The target is a DinB-like domain-containing protein from Ignavibacteria.

Target sequence: MGDVTQLVERYRRAYTELRASVEGLTGEQLSRKPSPEKWSIREIFQHLLDSELHTSLRIKKVLAEEKPRLSPFDQEEWARKLRYESMDPHAAVLAFGLLRELNGNLLALLTEEQWNRTGIHEERGTLSVRDLVQDAVEHGEAHLLQVRAIREAL

Starting minibinder sequence: MTNSEYRERMRAITERAMDDLRDAIDSGADRDTLIELADVLEDLVFGPQPTPVVGAEEAAEVLKAAKARL

All structures and binding outcomes here were estimated by computation, and none has been measured.

The first variant carried Phe46Leu in the binder's second helix, where the phenylalanine lay against target Ala142, Leu145 and Gln146. It was predicted to bind less tightly than the starting design, which remained the current lead. No reliable pose emerged; leucine may cover this helical surface less well than a ring.

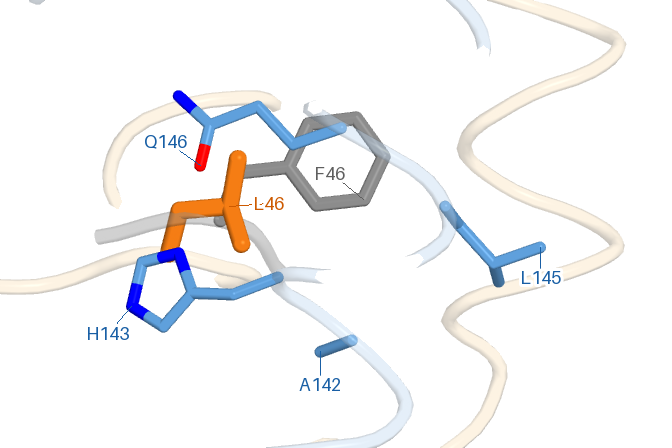
Phe46Leu beside target Ala142, Leu145 and Gln146, with the old side chain gray, the new one orange and target residues blue. Here and below, any dashes link polar atoms that lie close in one sampled model; the discussion ignores those that don't recur across predictions.

Phe46Tyr/Lys67Arg changed the same ring and a third-helix lysine with no steady target contact. Its predicted binding was judged better, and it became the current lead. Tyr46 kept the phenylalanine's contacts, while Arg67 grazed target Ala149 and Glu152. Either substitution could account for the gain.

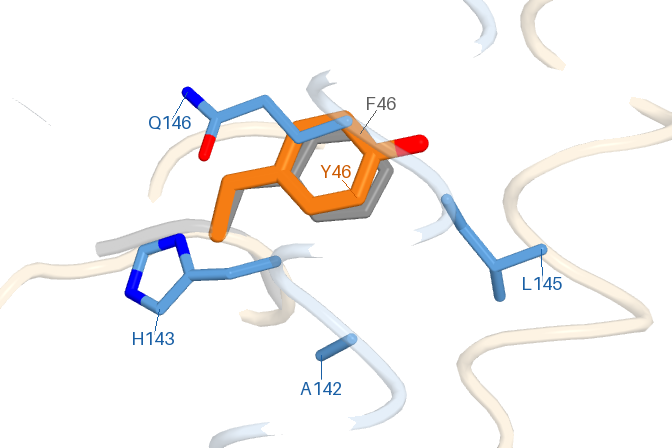
Phe46Tyr beside target Ala142, His143, Leu145 and Gln146.

Ser4Asp/Gln49Asn altered a first-helix serine without steady contacts and a residue in the loop after the second helix that brushed target Phe73, Gln75 and His139. Modelled binding appeared essentially unaffected, and the pair was not kept. Asp4 found no partner, and Asn49 made only glancing contacts.

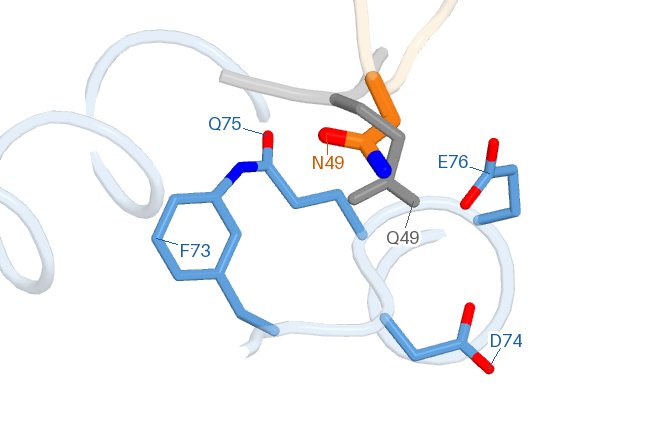
Gln49Asn near target Phe73, Asp74, Gln75 and Glu76.

Met1Ser/Tyr6Gly/Lys64Leu replaced the binder's first residue, which grazed target Arg124 and Gly125, a first-helix ring resting on Arg124, and a third-helix lysine paired with target Glu152. It yielded a far looser predicted binder than the current lead, with no dependable pose. Lost packing, a lost salt bridge or glycine's tendency to loosen helices could each have contributed.

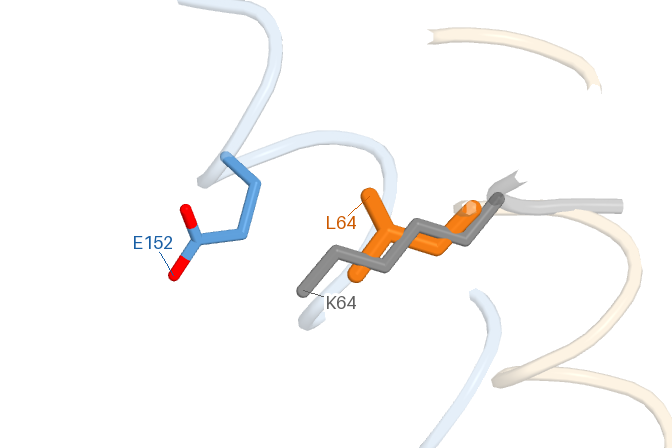
Lys64Leu beside target Glu152.

Glu42Ser/Tyr46Thr/Pro52Glu changed a second-helix glutamate paired with target Lys38, the ring on target Ala142, Leu145 and Gln146, and a loop proline against target Arg124. The combination greatly weakened the predicted interaction and was dropped. The binder could not be placed confidently, perhaps because several supports were removed at once.

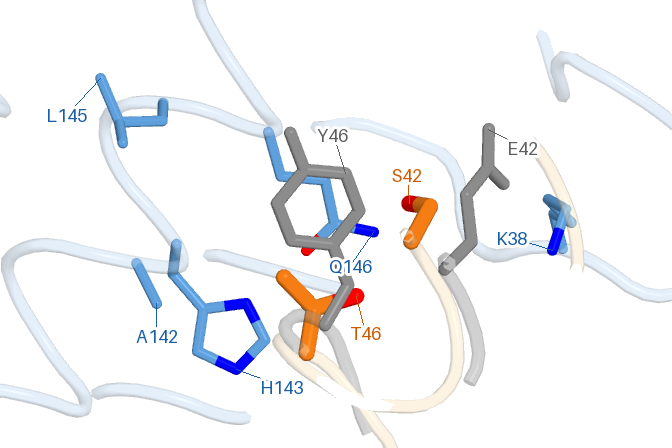
Tyr46Thr and Glu42Ser with target Lys38, Ala142, Leu145 and Gln146.

Tyr6Asn/Asp39Val/Ala56Glu affected each binder helix: Tyr6 had rested on target Arg124, Asp39 had paired with target Lys38, and Ala56 had sat against target Ala142. This variant was predicted to bind far less tightly than the current lead. No pose was trustworthy, but valine cannot form a salt bridge, and glutamate may fit poorly where two alanines met.

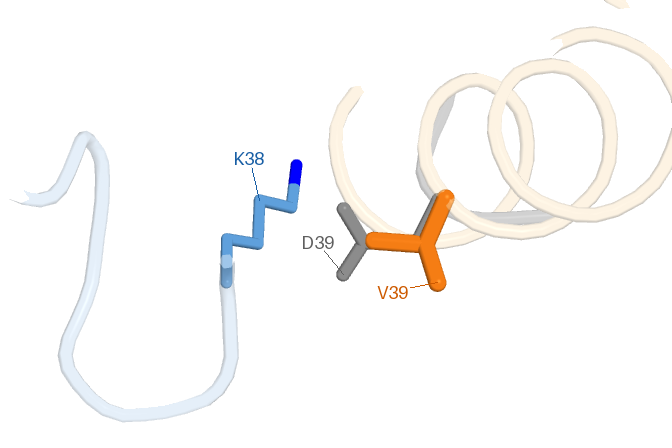
Asp39Val near target Lys38, with the variant laid onto the earlier design's pose.

Pro48Ala/Pro50Leu replaced two loop prolines. Pro48 had contacted target Trp39 and Glu76, with a backbone hydrogen bond to His47, while Pro50 had skimmed target Arg58, Arg124 and Asp135. Predicted binding was judged about equivalent, so the current lead stayed. Leu50 leaned on Arg58 and made a backbone hydrogen bond to Arg124, but Ala48 only grazed target Gln75, and Tyr46 lost its packing on target Leu145. Gains and losses may have cancelled.

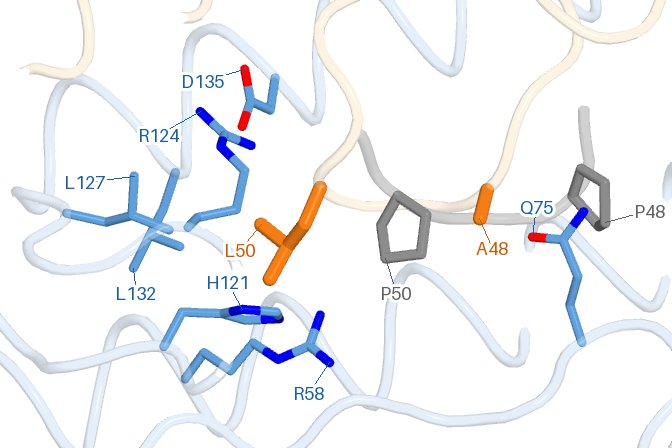
Pro48Ala/Pro50Leu with target Arg58, Gln75, Arg124 and Asp135.

Asn3Asp/Glu42Tyr/Thr51Asp changed a first-helix asparagine hydrogen-bonded to target Arg124 and Asp131, the glutamate paired with target Lys38, and a loop threonine without steady contacts. Modelled binding appeared diminished, and the set was discarded. Asp3 formed a salt bridge with Arg124 but sat near the likewise negative Asp131. Tyr42 traded its salt bridge for packing and a hydrogen bond to target Gln146, and Asp51 scarcely reached the target. Repulsion or the lost charge pair may have outweighed the additions.

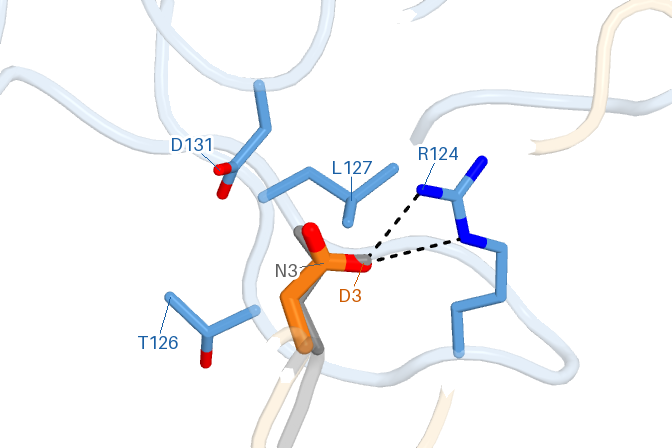
Asn3Asp among target Arg124, Thr126, Leu127 and Asp131.

Tyr46Thr/Arg67Val replaced the ring on target Ala142, Leu145 and Gln146 and the arginine grazing target Ala149 and Glu152. It yielded a far looser predicted binder than the current lead, without a reliable pose. Val67 may share the blame, but every variant lacking a ring at binder position 46 had lost ground, suggesting that this patch needs a broad side chain.

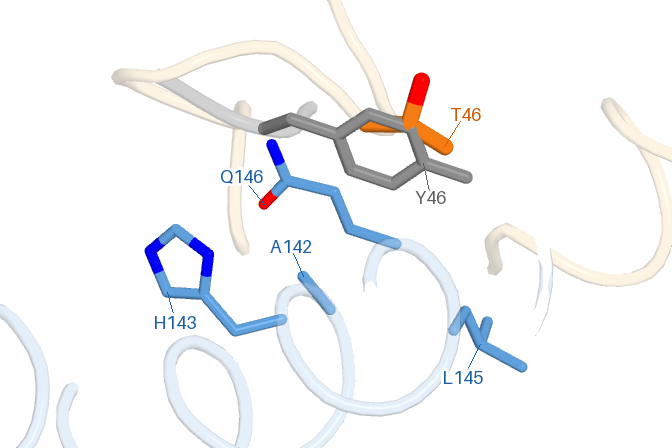
Tyr46Thr beside target Ala142, His143, Leu145 and Gln146.

Ile13Ser/Gln49Asn/Thr51Asp altered a first-helix isoleucine and the loop threonine, neither in steady contact, and the glutamine brushing target Phe73, Gln75 and His139. It strengthened the predicted interaction and became the current lead. Asp51 formed salt bridges with target Arg58 and Arg124, despite lying near target Asp135; Ser13 made no steady contact, and Asn49 only grazed His139. The salt bridges are a plausible cause, although Asp51 had also appeared in a losing combination, where it did not form them.

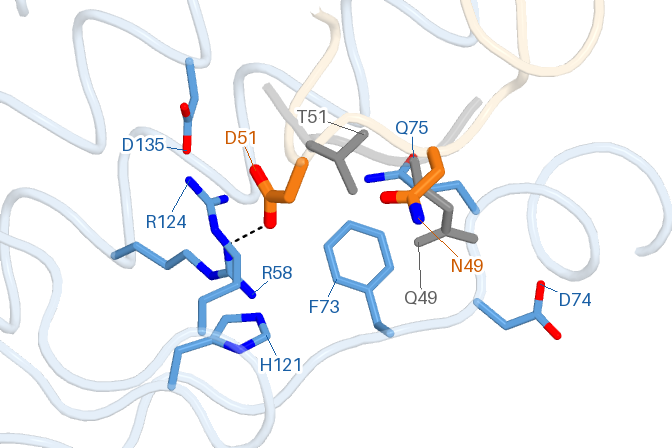
Gln49Asn and Thr51Asp with target Arg58, Phe73, Gln75, Arg124 and Asp135.

Pro48Ala/Pro50Leu was then applied to this lead, in which Pro48 contacted target Trp39, His47 and Glu76, and Pro50 lay on target Gln75. The variant was predicted to bind more tightly and was carried forward. Leu50 settled against target Ser51, His54, Arg58 and Phe73, while Asn49 gained packing on Phe73 and Gln75 and a hydrogen bond to the Phe73 backbone. The same pair had been neutral earlier, so its value probably depended on the new loop neighbours, Asn49 and Asp51.

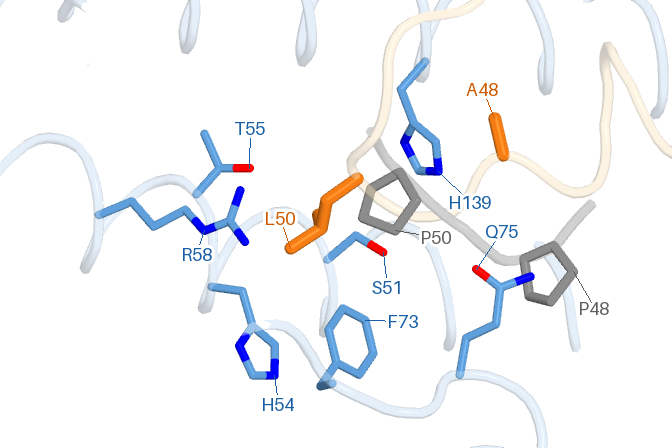
Pro48Ala/Pro50Leu with target Ser51, His54, Arg58, Phe73 and Gln75.

Arg16Gln removed a charge from a first-helix position with no steady target contact. Its predicted binding was judged better, making it the current lead. Gln16 had no steady partner either, so the contacts do not explain the gain.

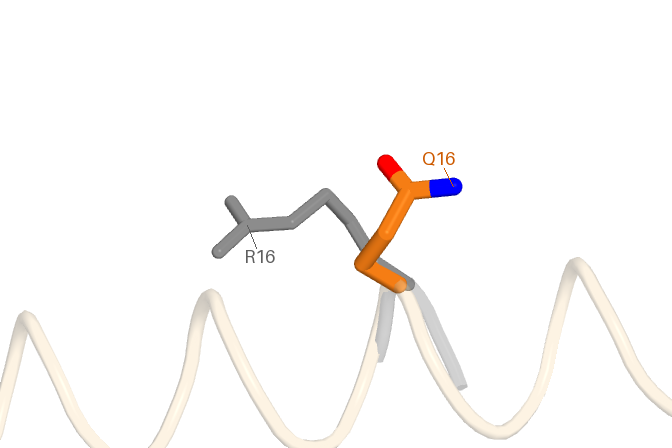
Arg16Gln, with no target residue close enough to be drawn.

Asp51Gln replaced the loop aspartate paired with target Arg124. Modelled binding appeared greatly diminished, and aspartate was retained. Gln51 merely brushed target His121 and Arg124, and binder Asn49 lost its backbone hydrogen bond to target His139. This single substitution suggests that a short, negative side chain helped secure the loop against the arginine.

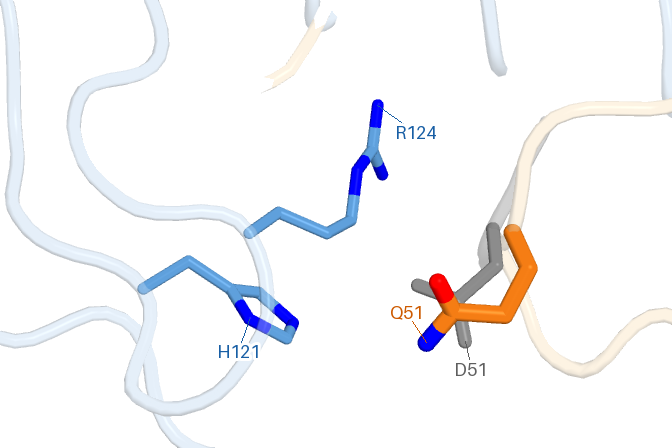
Asp51Gln near target His121 and Arg124.

Pro52Arg changed the loop proline lying against target Arg124 and Asp135. It yielded a far looser predicted binder and was not kept. Arg52 found no steady partner, and binder Asn49 lost its hydrogen bond to target Phe73 and its packing on Gln75. Proline probably supplied both a compact contact and a backbone shape that positioned its neighbours.

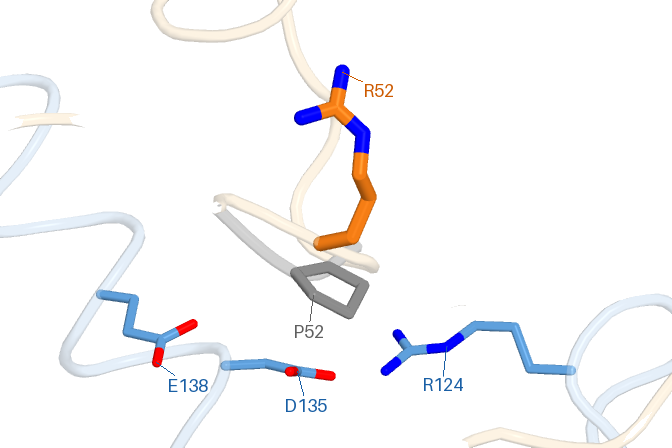
Pro52Arg near target Arg124, Asp135 and Glu138.

Asn3Phe replaced the first-helix asparagine that hydrogen-bonded to target Arg124 and rested on Leu127. It greatly weakened the predicted interaction, leaving the current lead unchanged. Phe3 lay against target Arg124, Leu127 and Asp131 without those hydrogen bonds, and binder Arg7 lost its salt bridge to target Asp135. Nonpolar bulk seemed a poor exchange for directed bonds on this charged patch.

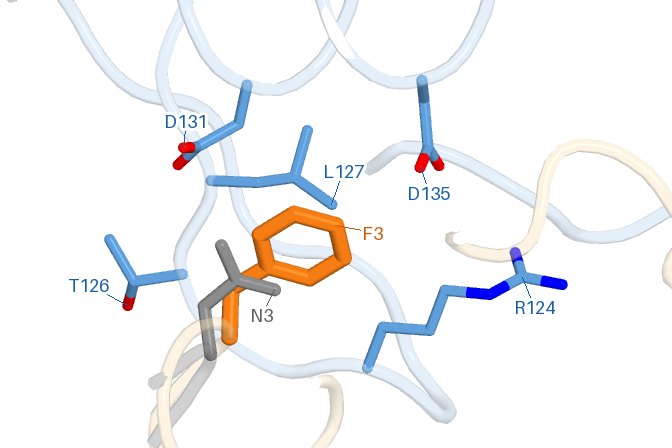
Asn3Phe among target Arg124, Leu127, Asp131 and Asp135.

Ala48Pro restored a loop proline where alanine only grazed target Gln75. The variant was predicted to bind far less tightly than the current lead, so alanine stayed. Pro48 contacted target Trp39, Gln75 and Glu76, but binder Asn49 lost its Phe73 hydrogen bond and Gln75 packing, and Tyr6 came off target Glu123. In the remodelled loop, proline's rigidity may have cost other residues more than its own contacts gained.

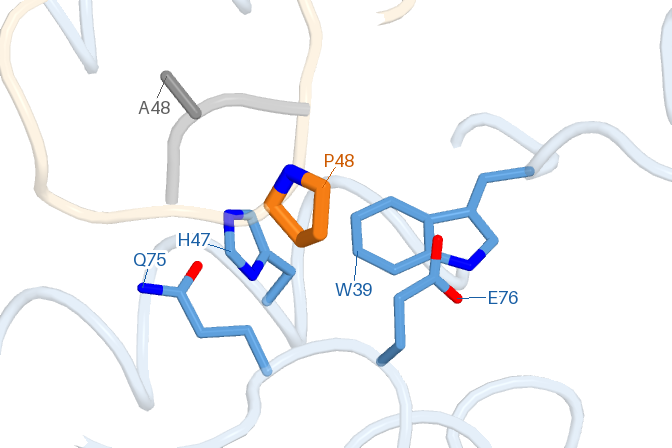
Ala48Pro with target Trp39, His47, Gln75 and Glu76, with the old binder laid onto the new pose.

The best design overall carried Ile13Ser/Arg16Gln/Phe46Tyr/Pro48Ala/Gln49Asn/Pro50Leu/Thr51Asp/Lys67Arg. It was predicted to bind far better than the starting design, with a confidently modelled interface.

Final sequence: MTNSEYRERMRASTEQAMDDLRDAIDSGADRDTLIELADVLEDLVYGANLDPVVGAEEAAEVLKAARARL

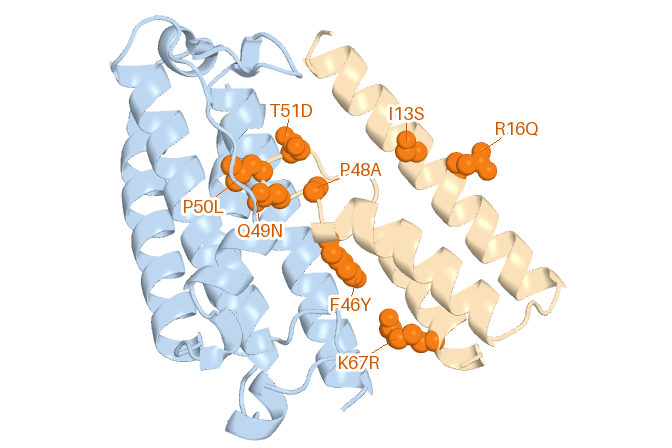
The whole final complex, with the target pale blue, the binder pale orange and side chains that differ from the start as orange spheres.

Against this target, the predictions favored a binder loop whose residues worked together: a small alanine at 48, asparagine at 49 bonding to the backbone of target Phe73, hydrophobic leucine at 50 against target His54, Arg58 and Phe73, aspartate at 51 paired with target Arg124, and proline at 52. They also favored an aromatic ring at binder position 46, against target Ala142 and Gln146, and a neutral, hydrogen-bonding asparagine at 3. Glutamine at 16 helped for reasons the contacts did not reveal.

Other modelled supports were never tested singly. Binder Tyr6 lay on target Glu123 and Arg124, and binder Ala56 on target Ala142. Salt bridges joined binder Arg7 to target Asp135 and Glu138, binder Asp39 and Glu42 to target Lys38, and binder Arg67 to target Glu152.

The predictions argued against losing the binder's ring at 46, placing phenylalanine at 3 or arginine at 52, and, once the loop had been remodelled, neutralizing 51 or returning proline to 48.